The target is an antibiotic biosynthesis monooxygenase from Gemmatimonas sp., or possibly one domain of it: MSQSATTTPTTTPCLEIAVSDVHTSALDEFPAQQVAVHDALRAVPGFIASERLQGLSTPTLFADYITWASRESAEAAAAQMAVMPVAAGFMASIRTMRTFAHLPVQPSTSGEGGL

The starting binder is an antibody Fv: VH: QVQLVQSGAEVKKPGSSVKVSCKASGGTLSRAVTSWVRQAPGQGLEWMGWIIMKYRVPNYAQKFQGRVIITADESSNTAYMELNSLKSEDTAVYYCAKSDDGSSGVIGGIPNLTLAIWGQGTMVTVSS VL: DIVLTQTPLSLPVSLGDQASISCRSSQSLLDMFGDTLLHWYLQKPGQSPKLLIYKASNRFSGVPDRFSGSGSGTDFTLKISRVEAEDLGVYFCSQDVQHGKVTFGAGTKLELK

Here is the predicted structure of the unmutated complex.
């Protein structure tokens, strides 16, 4: 993320990261719940991409990586998530949210994109 | 500091509708969760729903789904609750209340539904 | 839905007494962030409710330290160490651990003997 002092751009992409432990009793249902939430988020303004992840050696560990067009769109999406019917089961399946963060892309050291 | 001022008392006939306003002064409702709660005479508190003004994202209690419409107008810093098809059992004091936040009212899809600041209440009487 | 059961429904006291009000939840009120989403409100006669305690044990700004909240999981208590006349009214507990939903207890009326 970079914001110029001469302008006030809000177009820096923002990554949303959620890392969670899922209740063992919800493991059979959670992948489908996760898909349903990601599908619903695709319709939210500012959505760019998402990834669903599961731990290799910790099968109750899951992650959601979602790229938003801006910090504002990521925040608006969180408000939408609060009212989505599909989110209720998804949220109930989570035992512990290890990490939830919105992470604007940091500028490169020379102003050019290293990946 | 932030104060919530509601519209005045109303007397309504069964089958009609009522729209109660809740205007904030000394601060904004913008990103805060604004809730609507009612209390029938001599009874407890009953949650009706909430809205986030900036995003116009409402949520309704199941009991009121289909009869209640919660809206907001950011330019006037005012939230509204409209209850349709009124019955005598809808006679109550209607309150708006907001969370106490200086930032987002939602984190990780979880709304802050702590009711820190309350309006004065609006008496709605439904009688034939 | 989560049910909150408050006991007693009426609590007669003398000024200066210690008072204890219970709220029991049908389900755990612990959320995914480790917070307990149980809150206490006081409604004095003729007034709007006011927040006293949030997240089980945190006093809201301006609330006297004679009020304390405790409990975890499903069993919660509000204590008033020394009741004053301004403490009389109806006490409500609430929860919002269910996604986007709020439930109130039925209330406990604190009143003079």
């Amino acid at each position: 993320m970079s914001q110029s002092a001469t302008t006030t751009p809000t177009t820096t992409p923002c990554l949303e990261i959620a890392v969670s432990d899922v209740h063992t009793s919800a493991l059979d249902e959670f992948p489908a719940q996760q898909v349903a939430v990601h599908d619903a988020l695709r319709a939210v303004p500012g959505f760019i991409a998402s990834e669903r992840l599961q731990g290799l050696s910790t099968p109750t560990l899951f992650a959601d990586y979602i790229t938003w067009a801006s910090r504002e769109s990521a925040e608006a999406a969180a408000a939408q998530m609060a009212v989505m019917p599909v989110a209720a089961g998804f949220m109930a399946s989570i035992r512990t949210m290890r990490t939830f963060a919105h992470l604007p892309v940091q500028p490169s050291t020379s102003g050019e994109g290293g990946l | 500091q932030v104060q919530l001022v509601q519209s005045g008392a109303e007397v309504k006939k069964p089958g009609s509708s009522v729209k109660v306003s809740c205007k904030a002064s000394g601060g904004t409702l913008s990103r805060a969760v604004t809730s609507w709660v009612r209390q029938a005479p001599g009874q407890g508190l009953e949650w009706m729903g909430w809205i986030i003004m900036k995003y116009r994202v409402p949520n309704y209690a199941q009991k009121f789904q289909g009869r209640v419409i919660i809206t907001a107008d950011e330019s006037s810093n005012t939230a509204y609750m409209e209850l349709n098809s009124l019955k005598s059992e809808d006679t109550a004091v209607y309150y708006c209340a907001k969370s106490d936040d200086g930032s987002s009212g939602v984190i990780g899809g979880i709304p802050n539904l702590t009711l820190a600041i309350w309006g004065q209440g609006t008496m709605v009487t439904v009688s034939s | 839905d989560i049910v909150l059961t408050q006991t007693p429904l009426s609590l007669p006291v003398s000024l200066g007494d210690q008072a204890s009000i219970s709220c029991r939840s049908s389900q755990s009120l612990l959320d995914m962030f480790g917070d307990t989403l149980l809150h206490w409100y006081l409604q004095k006669p003729g007034q709007s409710p006011k927040l006293l305690i949030y997240k089980a044990s945190n006093r809201f700004s301006g609330v006297p330290d004679r009020f304390s909240g405790s409990g975890s999981g499903t069993d919660f208590t509000l204590k008033i160490s020394r009741v004053e006349a301004e403490d009389l009214g109806v006490y409500f507990c609430s929860q919002d651990v269910q996604h986007g939903k709020v439930t109130f207890g039925a209330g406990t009326k604190l009143e003079l003997k």

The site combines a largely nonpolar helical surface, including target Ala79, Ala82, Val83 and Met91, with strand residue Met97 and acidic Glu75. Numbering is sequential along each chain, rather than by an antibody scheme. All structures and effects on binding here are computed, not measured. Each variant is built on and compared with the baseline, the best design so far.

## Variant 1

Do heavy-chain p.Val57Thr, p.Asn59Asp and p.Gly108Ala hurt or help binding?

Result: Neither, by prediction, so the baseline stays. In CDR-H2, Thr57 only grazes target Ala79 and Val83, where valine packed, while Asp59 keeps the Val83 contact. In CDR-H3, Ala108 settles against target Phe100. Small gains and losses may cancel.

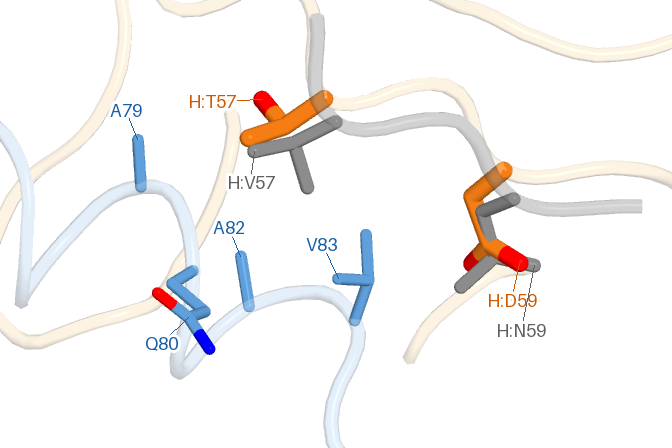
Heavy-chain p.Val57Thr and p.Asn59Asp near target Ala79 and Val83, with old side chains gray, new ones orange and target residues blue. These views use one predicted model apiece and draw its polar contacts as dashes; a bond that most other predictions lack is treated as absent in the text.

## Variant 2

Should heavy-chain p.Val106Asp and p.Gly108Asp go into affinity maturation?

Result: No; they seem to undermine predicted binding severely, and no reliable complex emerges. Val106 lay against target Ala78, Ala79 and Ala82, and Gly108 skimmed Met91 and Phe100. These nonpolar surroundings probably cannot compensate for stripping water from carboxylates.

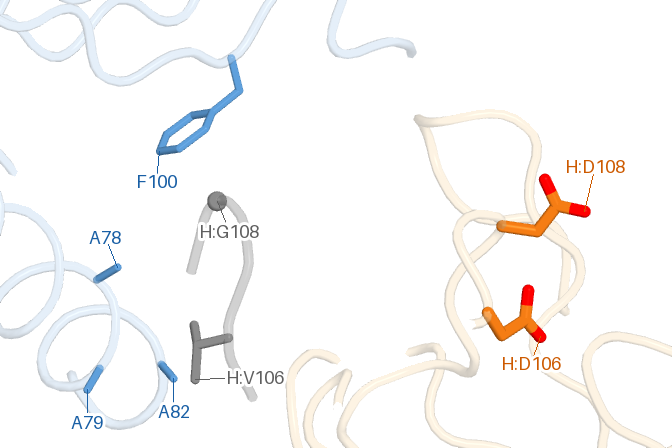
Heavy-chain p.Val106Asp and p.Gly108Asp overlaid on the baseline pose near target Ala78, Ala79, Ala82 and Phe100.

## Variant 3

Should heavy-chain p.Arg31His, p.Ile52Val and p.Tyr55Met be avoided?

Result: Yes, as a set; predicted binding drops sharply, leaving the placement uncertain. Arg31 in CDR-H1 formed a salt bridge with target Glu75, which mostly neutral histidine is unlikely to replace. Ile52 and Tyr55 both covered target Ala79, so lost packing may contribute.

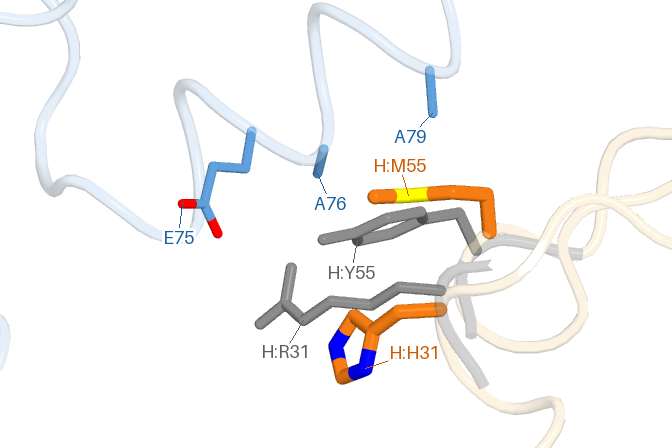
Heavy-chain p.Tyr55Met and p.Arg31His overlaid on the baseline pose near target Glu75, Ala76 and Ala79.

## Variant 4

If we swap in heavy-chain p.Arg31Tyr, p.Tyr55Phe and p.Val106Pro, does the binder hold on differently?

Result: Yes, its modelled hold weakens, and it docks differently. Tyr31 trades the salt bridge for packing on target Glu72, Ser73 and Ala76. Phe55 shifts toward target Val44 and Pro45, and Pro106 has no lasting contact. Losing both the charge pair and the valine's packing may unseat the binder.

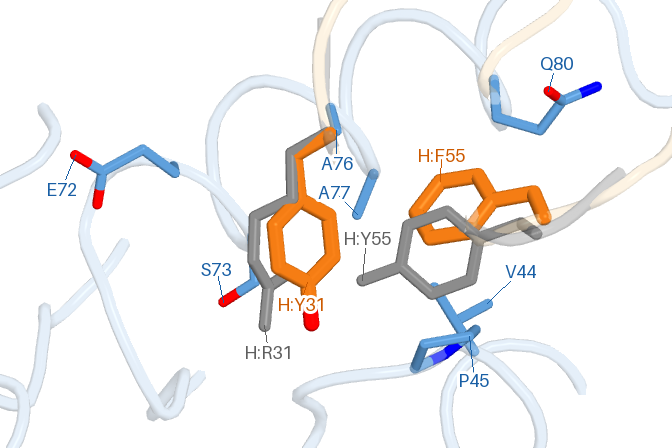
Heavy-chain p.Tyr55Phe and p.Arg31Tyr, with the old binder overlaid on the new pose, near target Val44, Pro45, Glu72 and Ala76.

## Variant 5

Do heavy-chain p.Ile52Asn, p.Tyr55Ser and p.Asn59Leu help or hurt?

Result: They hurt predicted binding greatly, and no dependable pose is found. Small polar residues replace the side chains covering target Ala76 and Ala79, probably removing packing that leucine at 59, previously beside target Val83, cannot restore.

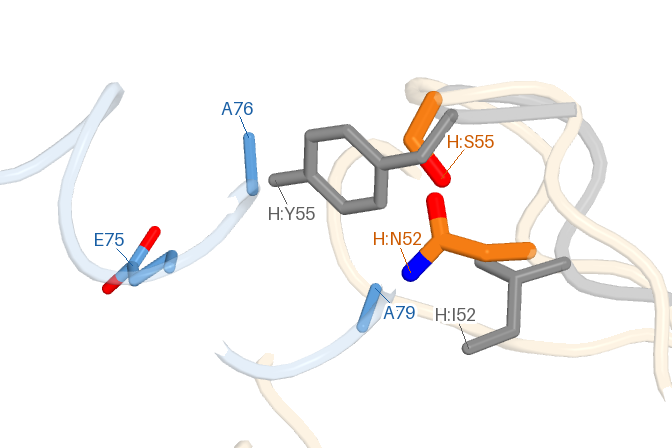
Heavy-chain p.Tyr55Ser and p.Ile52Asn with target Glu75, Ala76 and Ala79.

## Variant 6

Do heavy-chain p.Arg31Met and p.Val106Ile belong in affinity maturation?

Result: No; together they appear to weaken modelled binding. Met31 makes no persistent contact, while Ile106 keeps target Ala78 and Ala79 but loses Ala82. The missing salt bridge to target Glu75 is the likelier cause, though neither mutation is tested alone.

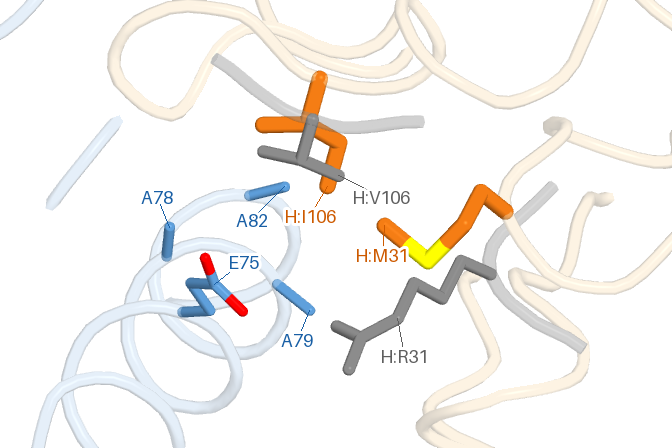
Heavy-chain p.Val106Ile and p.Arg31Met near target Glu75, Ala78, Ala79 and Ala82.

## Variant 7

Should we avoid heavy-chain p.Gly108Tyr with light-chain p.Met32Ser and p.Phe33Leu?

Result: Yes; predicted binding falls steeply, with no trustworthy pose. In CDR-L1, Met32 nestled against target Met91, Ile94 and Met97, and Phe33 against Met97. Shrinking both may strip away nonpolar contact, obscuring whatever heavy-chain Tyr108 does.

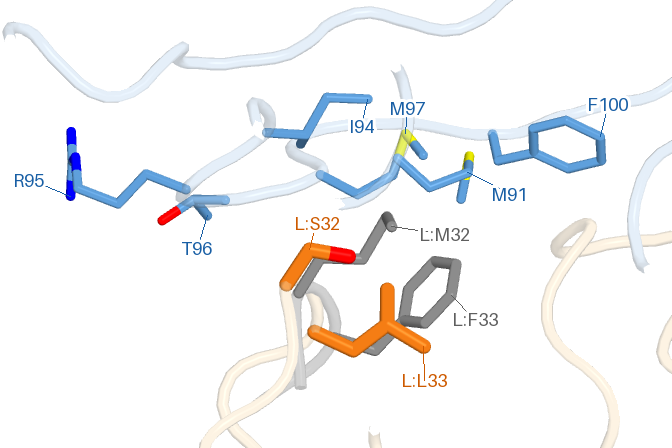
Light-chain p.Met32Ser and p.Phe33Leu with target Met91, Ile94, Met97 and Phe100.

## Variant 8

With heavy-chain p.Lys54His and p.Pro111Phe swapped in, does the hold change?

Result: Yes, the predicted hold is far weaker, and the binder finds no convincing position. Lys54 had no consistent contact, whereas Pro111 rested on target Ala82. Replacing rigid proline with a bulky ring may distort CDR-H3 or crowd the helix.

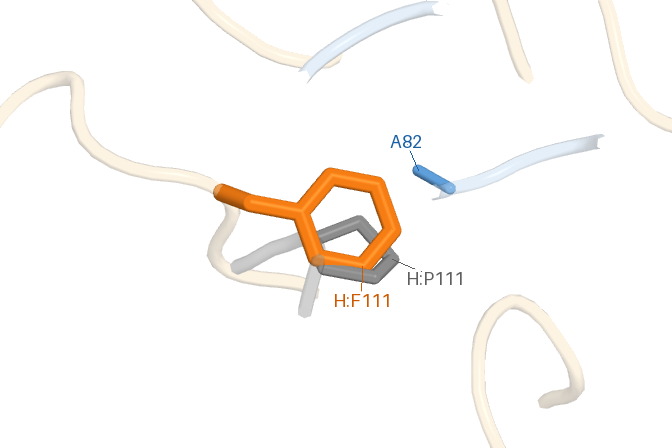
Heavy-chain p.Pro111Phe overlaid on the baseline pose beside target Ala82.

## Variant 9

Do heavy-chain p.Lys54Tyr and p.Gly108Met, with light-chain p.Phe33Met, hurt or help?

Result: They hurt, in the prediction. Previously unengaged, position 54 now hydrogen-bonds to target Glu72. Met108 reaches target Met97 and Phe100, and light-chain Met33 keeps Met97, although heavy-chain Val106 loses target Ala82. These mostly added contacts do not explain the decline.

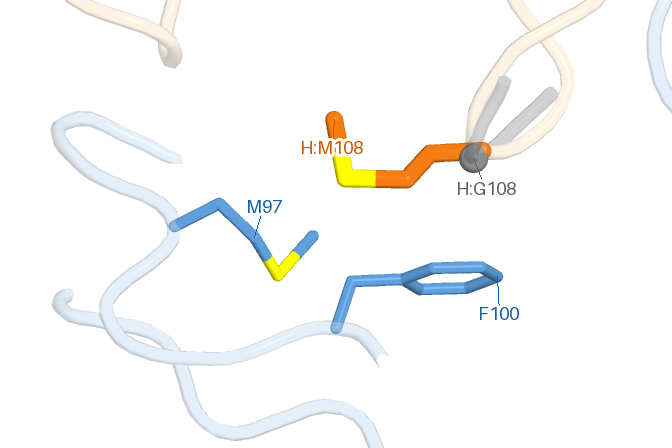
Heavy-chain p.Gly108Met beside target Met97 and Phe100.

## Variant 10

Should heavy-chain p.Ile107Lys and p.Gly108Phe, with light-chain p.Met32Phe, go into affinity maturation?

Result: Yes; they seem to boost predicted binding and form the new baseline. Where glycine only skimmed the surface, Phe108 packs among target Ala18, Met81, Phe90, Met91, Ile94, Met97 and Phe100. Lys107 touches Phe100, where isoleucine had no stable contact. Light-chain Phe32 exchanges target Met91 for Thr96 and retains the backbone hydrogen bond to Met97. Filling the hydrophobic pocket plausibly outweighs some lost contact with target Ala82, though the mutations share the credit.

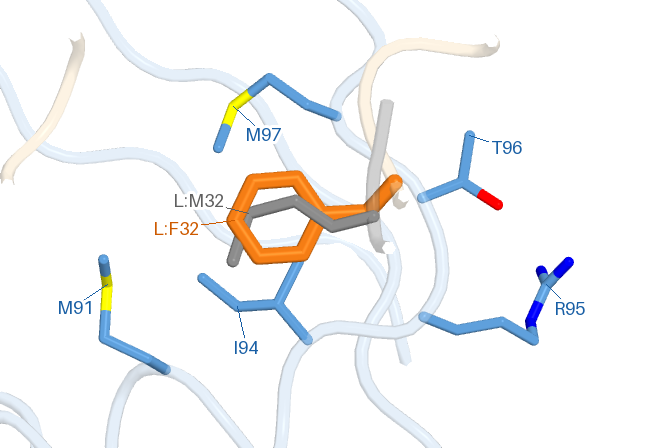
Light-chain p.Met32Phe beside target Met91, Ile94, Thr96 and Met97.

## Variant 11

Should heavy-chain p.Val106Ile and p.Gly109Tyr, with light-chain p.Phe33Trp, be avoided?

Result: No, they raise predicted binding, and all carry forward. Tyr109 turns glycine's glancing contacts into packing on target Ala78, Met81, Ala82, Phe90 and Met91, although heavy-chain Phe108 loses Met81 and Ile94. Ile106 and light-chain Trp33 keep their predecessors' partners, so the tyrosine's added surface is the likeliest explanation.

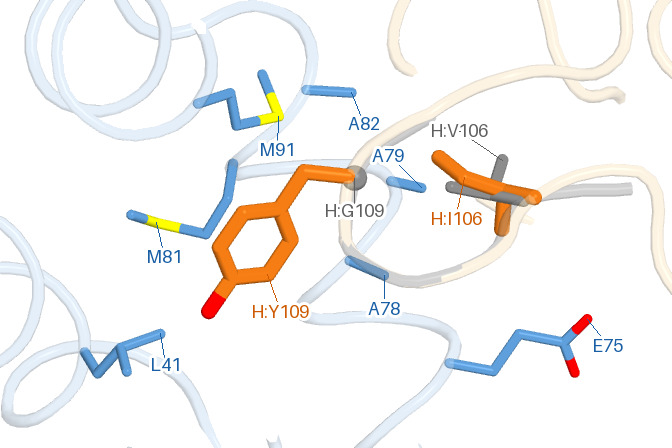
Heavy-chain p.Gly109Tyr and p.Val106Ile near target Ala78, Ala79, Met81, Ala82 and Met91.

## Variant 12

If we swap in heavy-chain p.Pro58Ala and light-chain p.Trp33Phe, is the hold any different?

Result: Yes, the binder is predicted to hold on better, and this becomes the baseline. Ala58, like proline, just brushes target Val83. The restored Phe33 keeps target Met97 and Phe100, while heavy-chain Phe108 regains target Ile94. The smaller ring may let neighbors settle, but the contacts change too little to say.

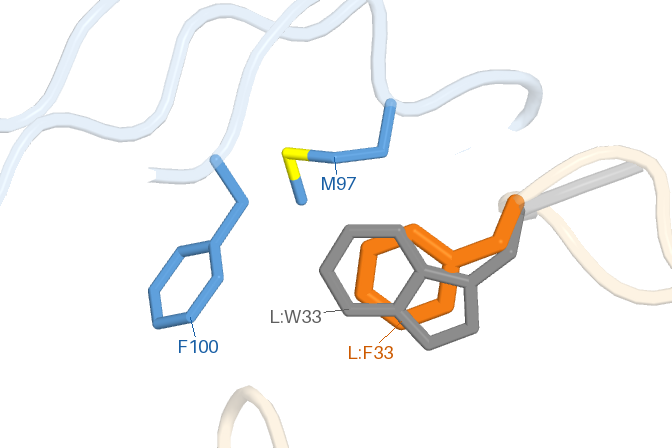
Light-chain p.Trp33Phe beside target Met97 and Phe100.

## Variant 13

Do heavy-chain p.Ile52Leu and p.Ile106Asp, with light-chain p.Phe33Leu, help or hurt?

Result: They hurt badly in the prediction, and the pose changes. Leu52 loses isoleucine's faint touch on target Ala79. Asp106 leaves target Ala78 and Ala79 for Gly55 and the Leu56 backbone, while light-chain Leu33 moves from target Met97 and Phe100 to Leu61. As in variant 2, a charge at 106 probably suits the alanine surface poorly.

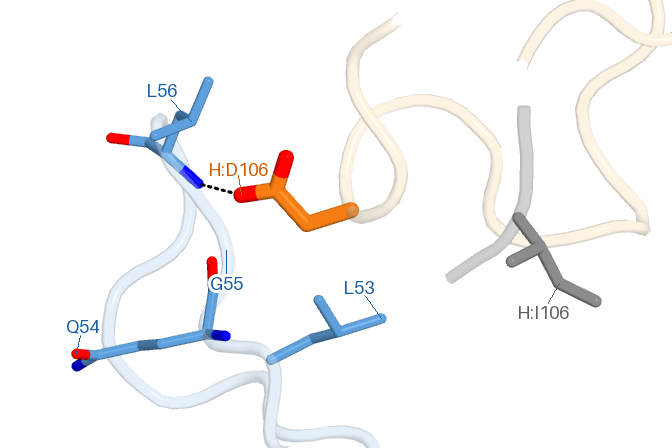
Heavy-chain p.Ile106Asp, with the old binder overlaid on the new pose, near target Gly55 and Leu56.

## Variant 14

Should heavy-chain p.Arg31Tyr, p.Ile106Val and p.Tyr109Leu enter affinity maturation?

Result: No; they seem to undermine predicted binding. Tyr31 hydrogen-bonds to target Glu72 but gives up the Glu75 salt bridge. Heavy-chain Lys54 and Tyr55 also lose the polar links they have by now formed to Glu72 and Glu75, respectively. Val106 keeps the same partners, while Leu109 gains target Ala82 but loses Val37 and Phe90. Weaker charge pairing and shallower packing may both matter.

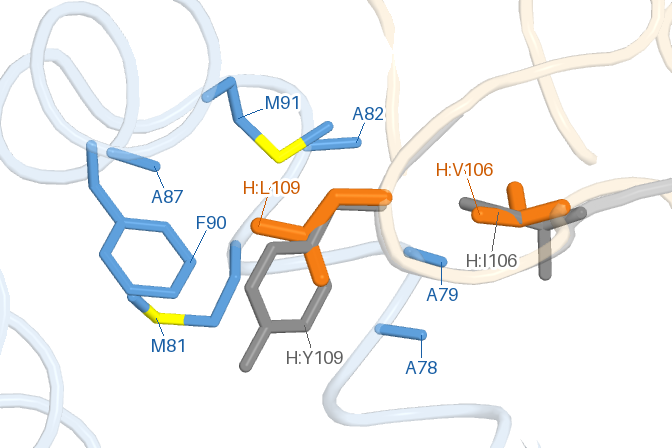
Heavy-chain p.Tyr109Leu and p.Ile106Val near target Ala78, Ala79, Met81, Phe90 and Met91.

## The best design

Variant 12 is best overall, with far better predicted binding than the start and a confidently modelled interface. It carries heavy-chain p.Pro58Ala, p.Val106Ile, p.Ile107Lys, p.Gly108Phe and p.Gly109Tyr, plus light-chain p.Met32Phe.

Its sequence is: VH: QVQLVQSGAEVKKPGSSVKVSCKASGGTLSRAVTSWVRQAPGQGLEWMGWIIMKYRVANYAQKFQGRVIITADESSNTAYMELNSLKSEDTAVYYCAKSDDGSSGIKFYIPNLTLAIWGQGTMVTVSS VL: DIVLTQTPLSLPVSLGDQASISCRSSQSLLDFFGDTLLHWYLQKPGQSPKLLIYKASNRFSGVPDRFSGSGSGTDFTLKISRVEAEDLGVYFCSQDVQHGKVTFGAGTKLELK

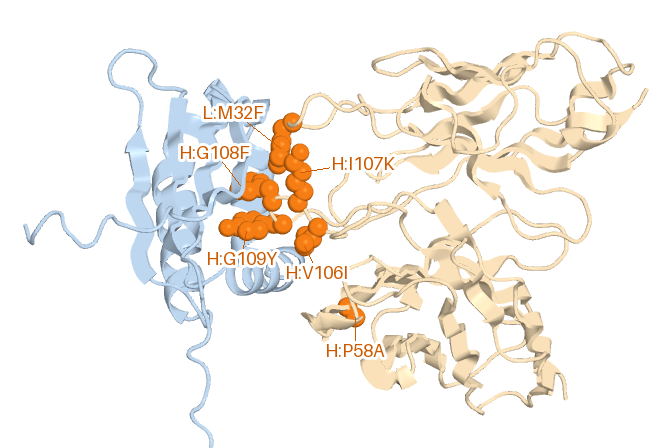
The final complex, with the target pale blue, the binder pale orange and side chains that differ from the start as orange spheres.

## What this target wants

The predictions favor aromatic packing in the hydrophobic region around target Phe90, Met91, Ile94, Met97 and Phe100, supplied by heavy-chain Phe108 and Tyr109 and light-chain Phe32 and Phe33. Bulk alone is no guarantee: variants with tyrosine or methionine at heavy-chain 108 fare worse, albeit alongside other mutations.

Along target Ala78 to Val83, they favor nonpolar cover from heavy-chain Trp50, Tyr55, Val57 and isoleucine or valine at 106. At the acidic edge, they favor positive charge, with heavy-chain Arg31 paired to target Glu75 and Lys54 to Glu72. Every variant replacing Arg31 does worse, even though it ends up near the like-charged target Arg71.

Although no mutation is tested alone, the predictions argue against aspartate at heavy-chain 106 or 108, small polar residues at 52 and 55, a bulky replacement for Pro111, and loss of the aromatic ring at light-chain 33.